Interviewer: The target is a cupredoxin domain-containing protein from Alphaproteobacteria.

Target sequence: MAFGVCAAWAADTVTVSQSRRVFDPPQIDIVRGTTVRFVNDDGRLLHQVYTSSPTFSFDSGEQKPGATVEARFDKPGTFTVLCGIHPKMRLSVTVR

Starting minibinder: QLEELLKPFTEEEREEIENSPRKKFAHHIVNKAFDELGLSEEEREKWKDKMFRVAYRILLKVDLDEELLKKLRKLIYNYIKENQ

Here is the predicted structure of the unmutated complex.
Amino acid sequence: MAFGVCAAWAADTVTVSQSRRVFDPPQIDIVRGTTVRFVNDDGRLLHQVYTSSPTFSFDSGEQKPGATVEARFDKPGTFTVLCGIHPKMRLSVTVR
Amino acid sequence: QLEELLKPFTEEEREEIENSPRKKFAHHIVNKAFDELGLSEEEREKWKDKMFRVAYRILLKVDLDEELLKKLRKLIYNYIKENQ
């Protein structure tokens, strides 16, 4: 079983796509120290990724088509990631 | 059409805005335009409410791309220059 060896070397990176005004996948479960990579896969639209909470906040500002934004989630909890341009876009991130 | 965008918000609208993710990005648009103009804190205080109304209402109406964002920033820039 190679799992234990991989866990000893690096936290994984999880990719979330933004296209057609959705986060795909719309929900992820990760462990503390995981980096989430947000990719704007919309060929034309601007997006944004942000979360605001008492324990963890980040904000990409303008996220141009094709741009990648990374955020490391070091605190346990459930975080809602949003786009201020498209308010119905929601991603749930559960961090263990 | 600019006059429609500049109208003060109603109380109902203000309640909606307070909880909207668009509020944060509208402030971002306005602050970037103010930075580009080099406005002082006093000048920012003068224009912030009016320009927030413009940015927020545009965000309600359109799916924003880079071209529209440039047009919006230029609209804010020109309004302030023409009304200083």

Designer: Every structure and outcome here is an unverified prediction, computed rather than measured.

Interviewer: The first candidate changes binder Pro21 to Lys, Asp63 to Ile, Glu66 to Asp and Leu69 to Ala. Which binds more strongly, candidate or starting design?

Designer: The starting design, by far, in the prediction. The candidate has no reliable placement. Originally, loop residue Asp63 forms a salt bridge with target Arg21, which isoleucine cannot do, and Glu66 pairs with target Lys64. Pro21 rests on target Tyr50 and Pro87, and Leu69 on target Leu46 and Glu62. Any of these mutations could matter.

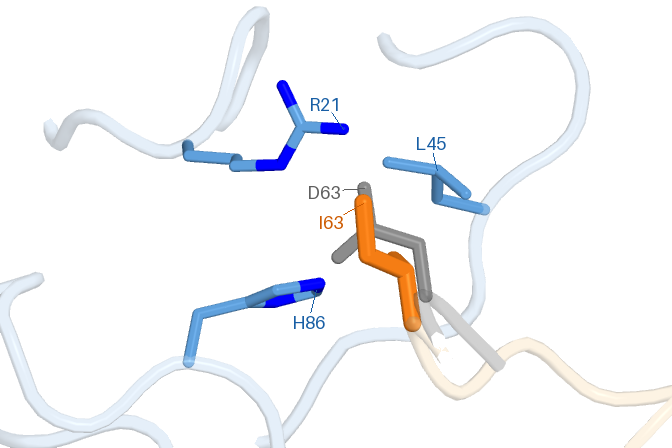
Asp63 to Ile, laid onto the starting pose near target Arg21, Leu45 and His86, with the old side chain gray, the new orange and target residues blue. Only one of the repeated predictions is pictured each time, with dashes for its possible hydrogen bonds; only those that persist from model to model count as bonds in the text.

Interviewer: Are Pro21 to Trp, Phe25 to Leu and Leu64 to Phe likely to hurt the interaction?

Designer: Yes, severely, with no convincing complex predicted. In the parent, our best design so far, Phe25 in helix 3 lies against target Gln48, Glu62, Gly84 and Ile85, while Leu64 meets target Leu46. Leucine may cover less than the flat ring, and the new aromatics may crowd their sites.

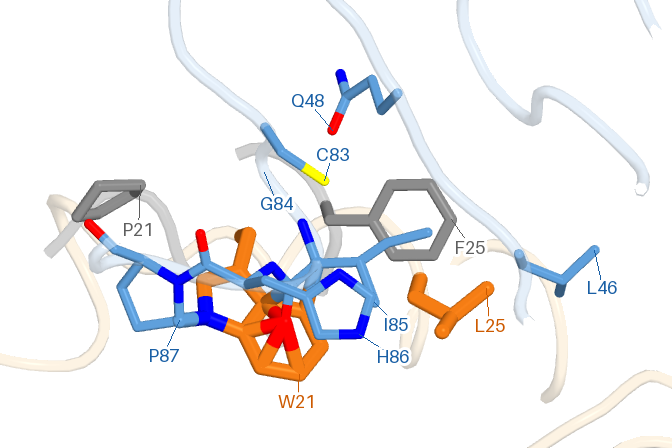
Pro21 to Trp and Phe25 to Leu, near target Gln48, Gly84, Ile85 and Pro87.

Interviewer: Do Arg22 to Thr, Val62 to Ile and Glu66 to Ala gain binding?

Designer: No, predicted binding falls, and the placement is uncertain. Binder Arg22 normally touches target Pro87, while Val62 has no steady contact. Alanine cannot keep Glu66's salt bridge to target Lys64, one possible cause.

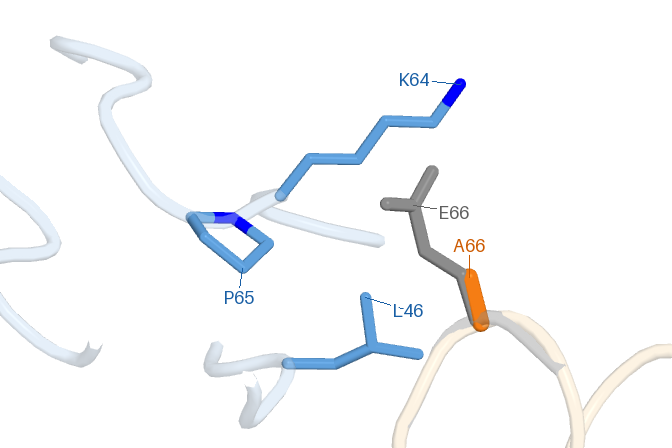
Glu66 to Ala, near target Leu46, Lys64 and Pro65.

Interviewer: How do Pro21 to Ile, Leu64 to Phe and Asp65 to Ser rank against the parent?

Designer: The parent appears far stronger, and the candidate finds no dependable pose. Serine lacks the charge that pairs binder Asp65 with target Arg44. The other mutations enlarge side chains facing target Tyr50 and Leu46, so blame cannot be assigned.

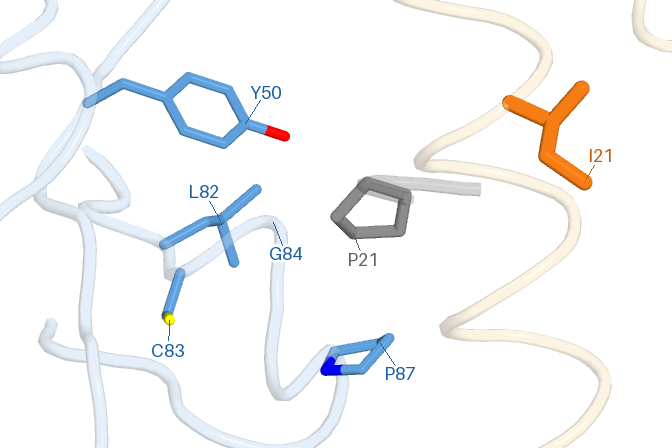
Pro21 to Ile, laid onto the parent's pose near target Tyr50 and Pro87.

Interviewer: Is Lys24 to Arg likely to hurt?

Designer: No, it should help, and it becomes the parent. Both residues, in helix 3, lie against target Tyr50 and form a salt bridge with target Asp59. No contact is added, but arginine's flat, charged tip may suit an aromatic ring beside an acid better.

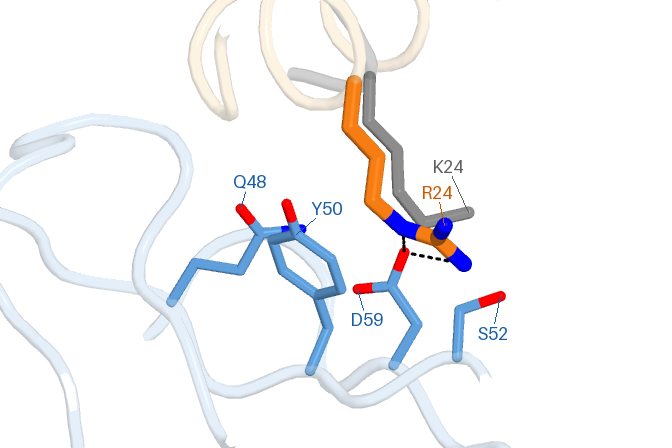
Lys24 to Arg, near target Tyr50 and Asp59.

Interviewer: Should Arg22 to Gln count as a gain in binding?

Designer: No, it is predicted to lose binding. Glutamine still touches target Pro87, but the backbone hydrogen bond that Arg22 makes with target Gly84 in this parent disappears. That suggests helix 3 sits slightly differently here.

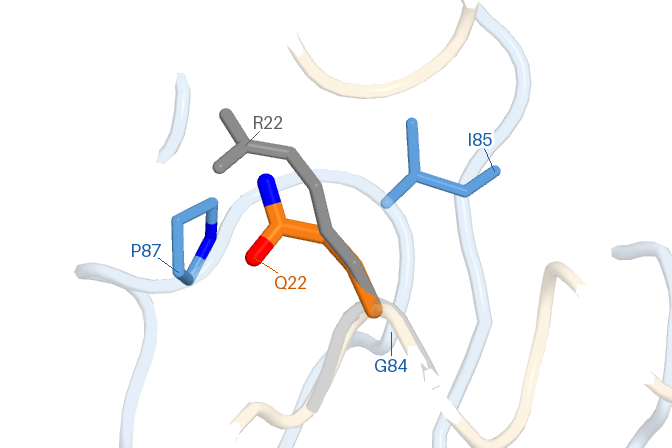
Arg22 to Gln, near target Gly84, Ile85 and Pro87.

Interviewer: Which is stronger, the parent or Arg22 to Gln with Leu64 to Met?

Designer: The parent is expected to bind more strongly. The bond to target Gly84 is again missing. Binder Met64 keeps the backbone hydrogen bond to target Leu46 but loses leucine's packing against it, and brings no evident rescue.

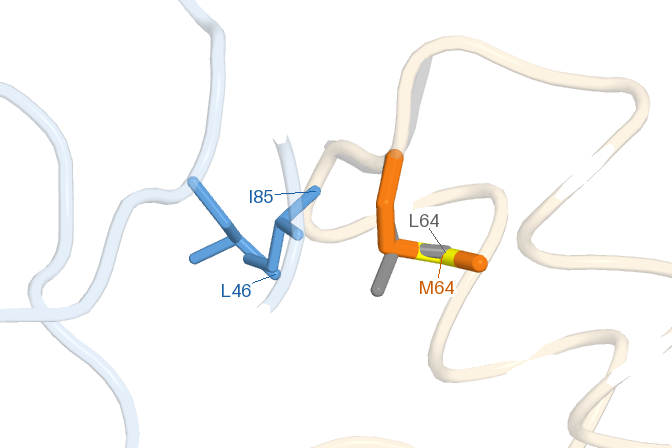
Leu64 to Met, near target Leu46 and Ile85.

Interviewer: Would Phe25 to Leu, Leu64 to Phe and Glu66 to Lys hurt?

Designer: Yes, they likely hurt badly, leaving no trustworthy pose. The ring at binder position 25 goes, and Lys66 would put a positive charge where glutamate pairs with target Lys64. Repulsion is plausible, though the other mutations have also featured in large losses.

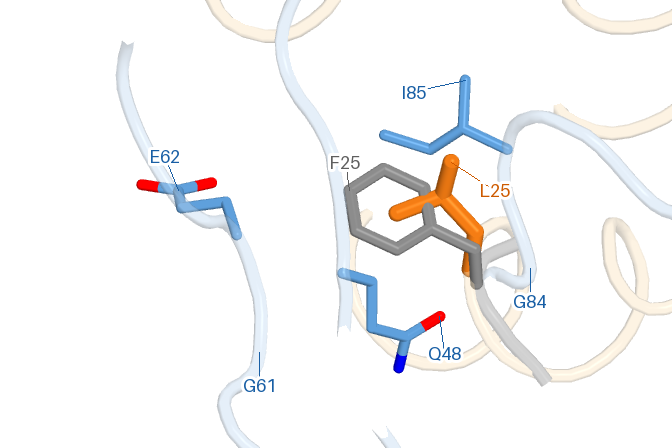
Phe25 to Leu, laid onto the parent's pose near target Gln48, Glu62 and Ile85.

Interviewer: Do Phe25 to Tyr, Leu64 to Met and Leu69 to Ala gain binding?

Designer: Yes, in the prediction, and all three carry forward. Tyrosine keeps most of the ring's packing and adds hydrogen bonds with target Gln48 and Glu62, plus one between its backbone and that of target Gly84. Met64 retains its backbone bond, Ala69 only grazes target Leu46, and binder Arg73 loses its salt bridge to target Glu62. A hydroxyl-bearing ring suits this partly polar patch and may outweigh those losses, but it isn't tested alone.

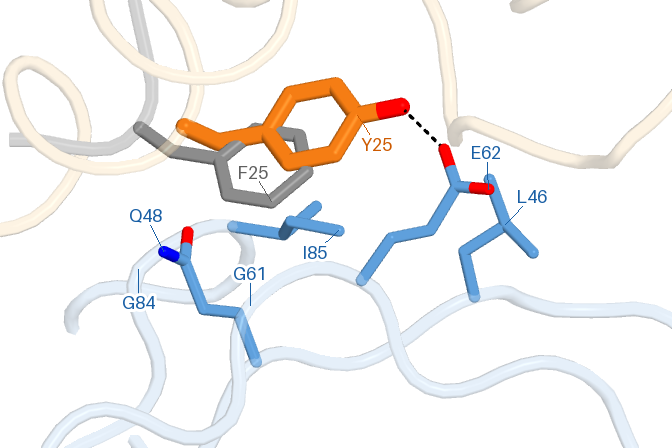
Phe25 to Tyr, near target Gln48, Glu62, Gly84 and Ile85.

Interviewer: How do Tyr25 to Leu, Lys32 to Ile, Asp65 to Ser and Glu66 to Val rank?

Designer: Far below the parent in predicted binding, with no settled pose. Besides the tyrosine, they remove the charges pairing binder Lys32 with target Glu62, Asp65 with target Arg44, and Glu66 with target Lys64. Uncharged replacements probably serve those partners poorly.

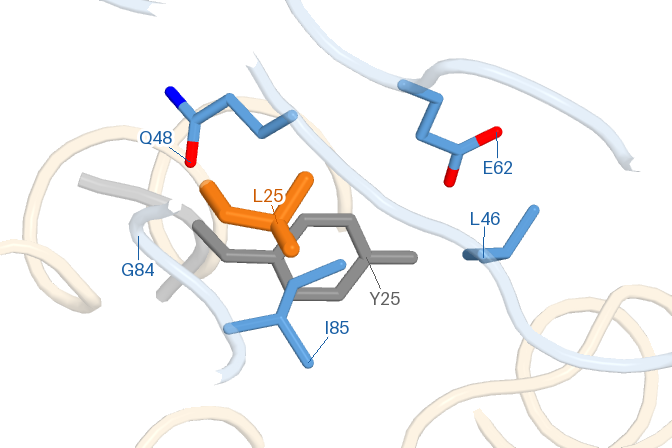
Tyr25 to Leu, near target Gln48, Glu62 and Ile85.

Interviewer: Are Pro21 to Ile, Arg22 to Val, His28 to Tyr and Glu66 to Ile likely to hurt?

Designer: Yes, greatly, and the model cannot place the binder reliably. The parent's Pro21 and Arg22 meet target Pro87, and His28 rests on target Gly61 and Glu62. Isoleucine and valine branch close to the backbone and may disturb helix 3, while Glu66's charge also goes.

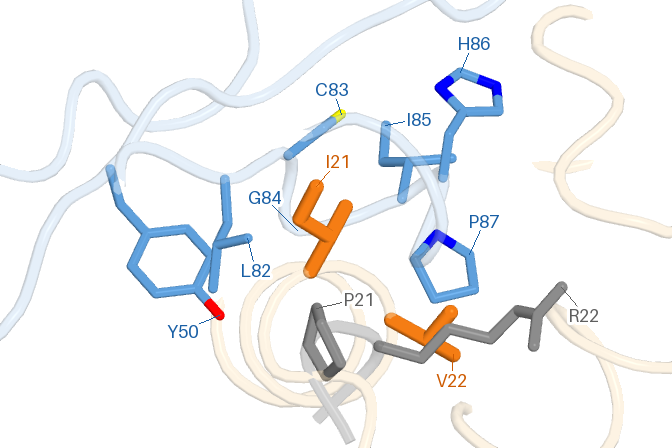
Pro21 to Ile and Arg22 to Val, laid onto the parent's pose near target Tyr50 and Pro87.

Interviewer: Does Arg22 to Tyr gain binding?

Designer: No, it brings a large predicted loss and no credible pose. This mutation stands alone, so the position clearly matters. A broad, rigid ring may not fit beside target Pro87 where flexible arginine does.

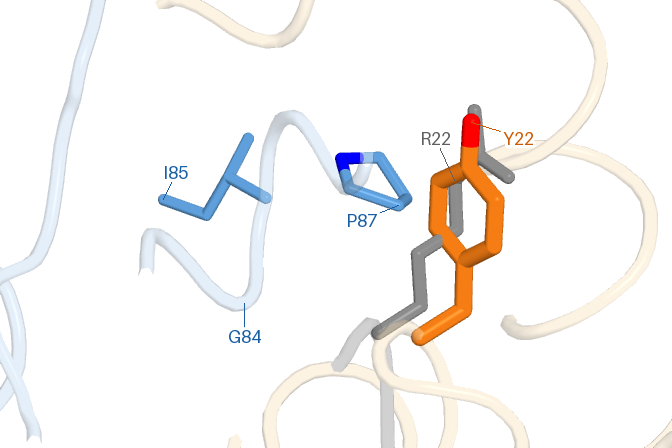
Arg22 to Tyr, near target Gly84, Ile85 and Pro87.

Interviewer: Which ranks higher, Ile80 to Val or the parent?

Designer: Neither; their predicted binding looks equivalent, so the parent stays. This position in helix 5 makes no lasting target contact with either side chain.

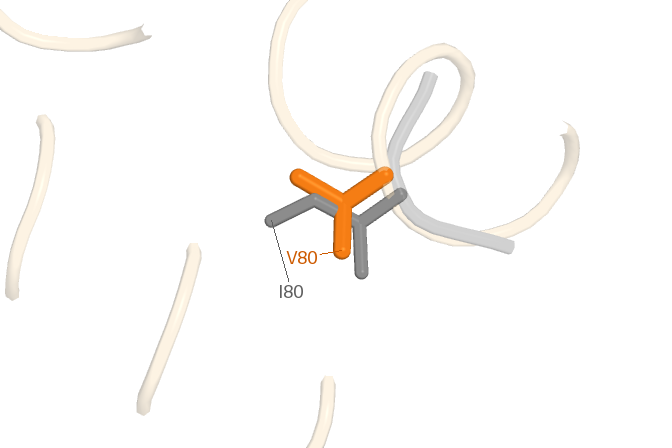
Ile80 to Val, with no target residue close enough to draw.

Interviewer: Would Arg22 to Met, Tyr25 to His and Glu66 to Met hurt?

Designer: Yes, they likely hurt a great deal, and the pose becomes unreliable. Histidine's shorter reach may not reproduce Tyr25's bonds with target Gln48 and Glu62. The methionines remove the charges beside target Pro87 and Lys64, so the causes are entangled.

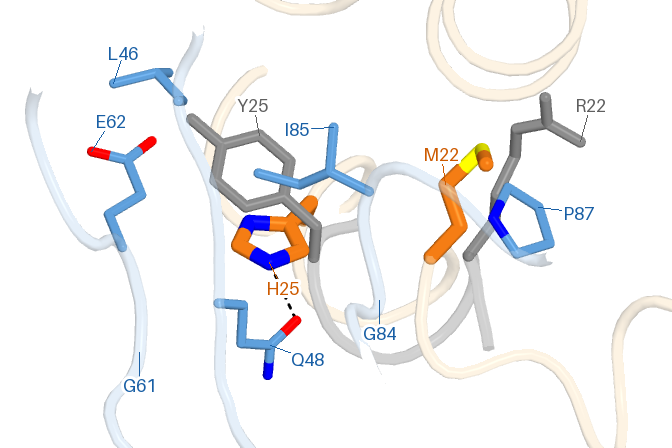
Tyr25 to His and Arg22 to Met, near target Gln48, Glu62 and Pro87.

Interviewer: Is Asp63 to Gly a gain in binding?

Designer: No, computed binding drops sharply, with no dependable placement. The parent's Asp63 pairs with target Arg21, hydrogen bonds to target His86 and leans on target Leu45. Glycine removes that whole side chain and may loosen the loop too.

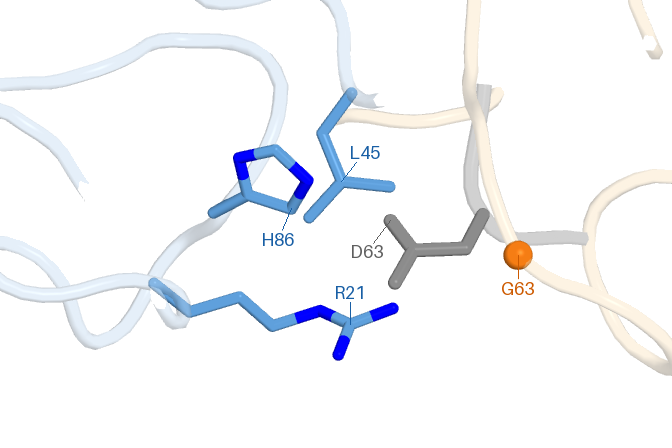
Asp63 to Gly, near target Arg21, Leu45 and His86.

Interviewer: How do Glu11 to Lys and Leu68 to Ala rank against the parent?

Designer: The candidate appears stronger and becomes the parent. Neither position, in helices 2 and 5, steadily touches the target before or after. However, binder Met64 now packs against target Leu46 and Ile85. Trimming nearby Leu68 might let the loop settle, but that is an inference.

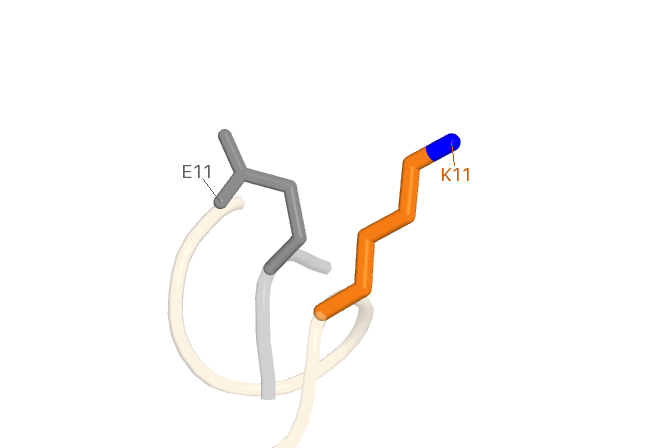
Glu11 to Lys, with no target residue close enough to draw.

Interviewer: Are Asn19 to Lys, Arg22 to Gln, His27 to Asn and Trp47 to Tyr likely to hurt?

Designer: No, they should help, and all are kept. Only position 22 steadily touches the target. Glutamine preserves the contact with target Pro87 and adds a hydrogen bond to the backbone of target Ile85. It hurt predicted binding in an earlier parent, so either its value depends on its surroundings or the other mutations supply the gain.

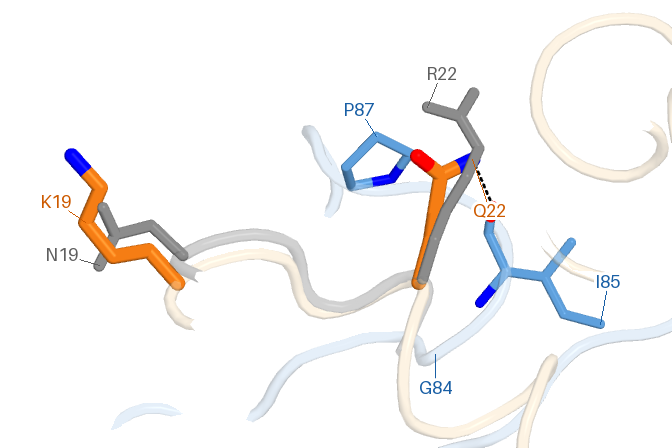
Arg22 to Gln and Asn19 to Lys, with target Gly84, Ile85 and Pro87.

Interviewer: Which design is best overall?

Designer: That last candidate, predicted to bind far better than the start, with a confidently modelled interface.

Final sequence: QLEELLKPFTKEEREEIEKSPQKRYANHIVNKAFDELGLSEEEREKYKDKMFRVAYRILLKVDMDEEAAKKLRKLIYNYIKENQ

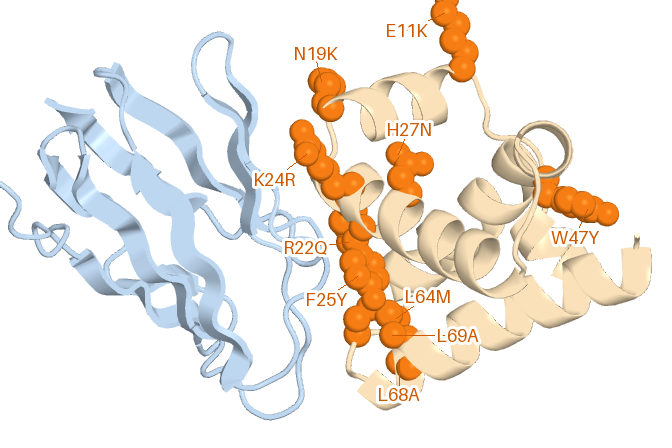
The final complex, with the target pale blue, the binder pale orange and side chains that differ from the start as orange spheres.

Interviewer: What does this target want from a binder?

Designer: The predictions favor a grip shared between helix 3 and the loop before helix 5. On the helix, they favor Arg24 against target Tyr50 and Asp59, and Tyr25 packing and hydrogen bonding around target Gln48 and Glu62. Binder His28 and positively charged Lys32 also meet target Glu62. Beside target Pro87, the best design has compact Pro21 and flexible, polar Gln22, though arginine does better there in an earlier setting.

In the loop, they favor Asp63 for target Arg21 and His86, Asp65 for target Arg44, and hydrophobic Met64 against target Leu46 and Ile85, with its backbone bonded to Leu46. Binder Glu66 stays against target Lys64 and Pro65, although its salt bridge is absent from the final model.

The clearest things to avoid are tyrosine at binder position 22 and glycine at 63, each a large predicted loss alone. Replacing Pro21 or Glu66, or using leucine or histidine at 25, phenylalanine at 64 or serine at 65, also looks unfavorable, but that evidence comes only from combined mutations.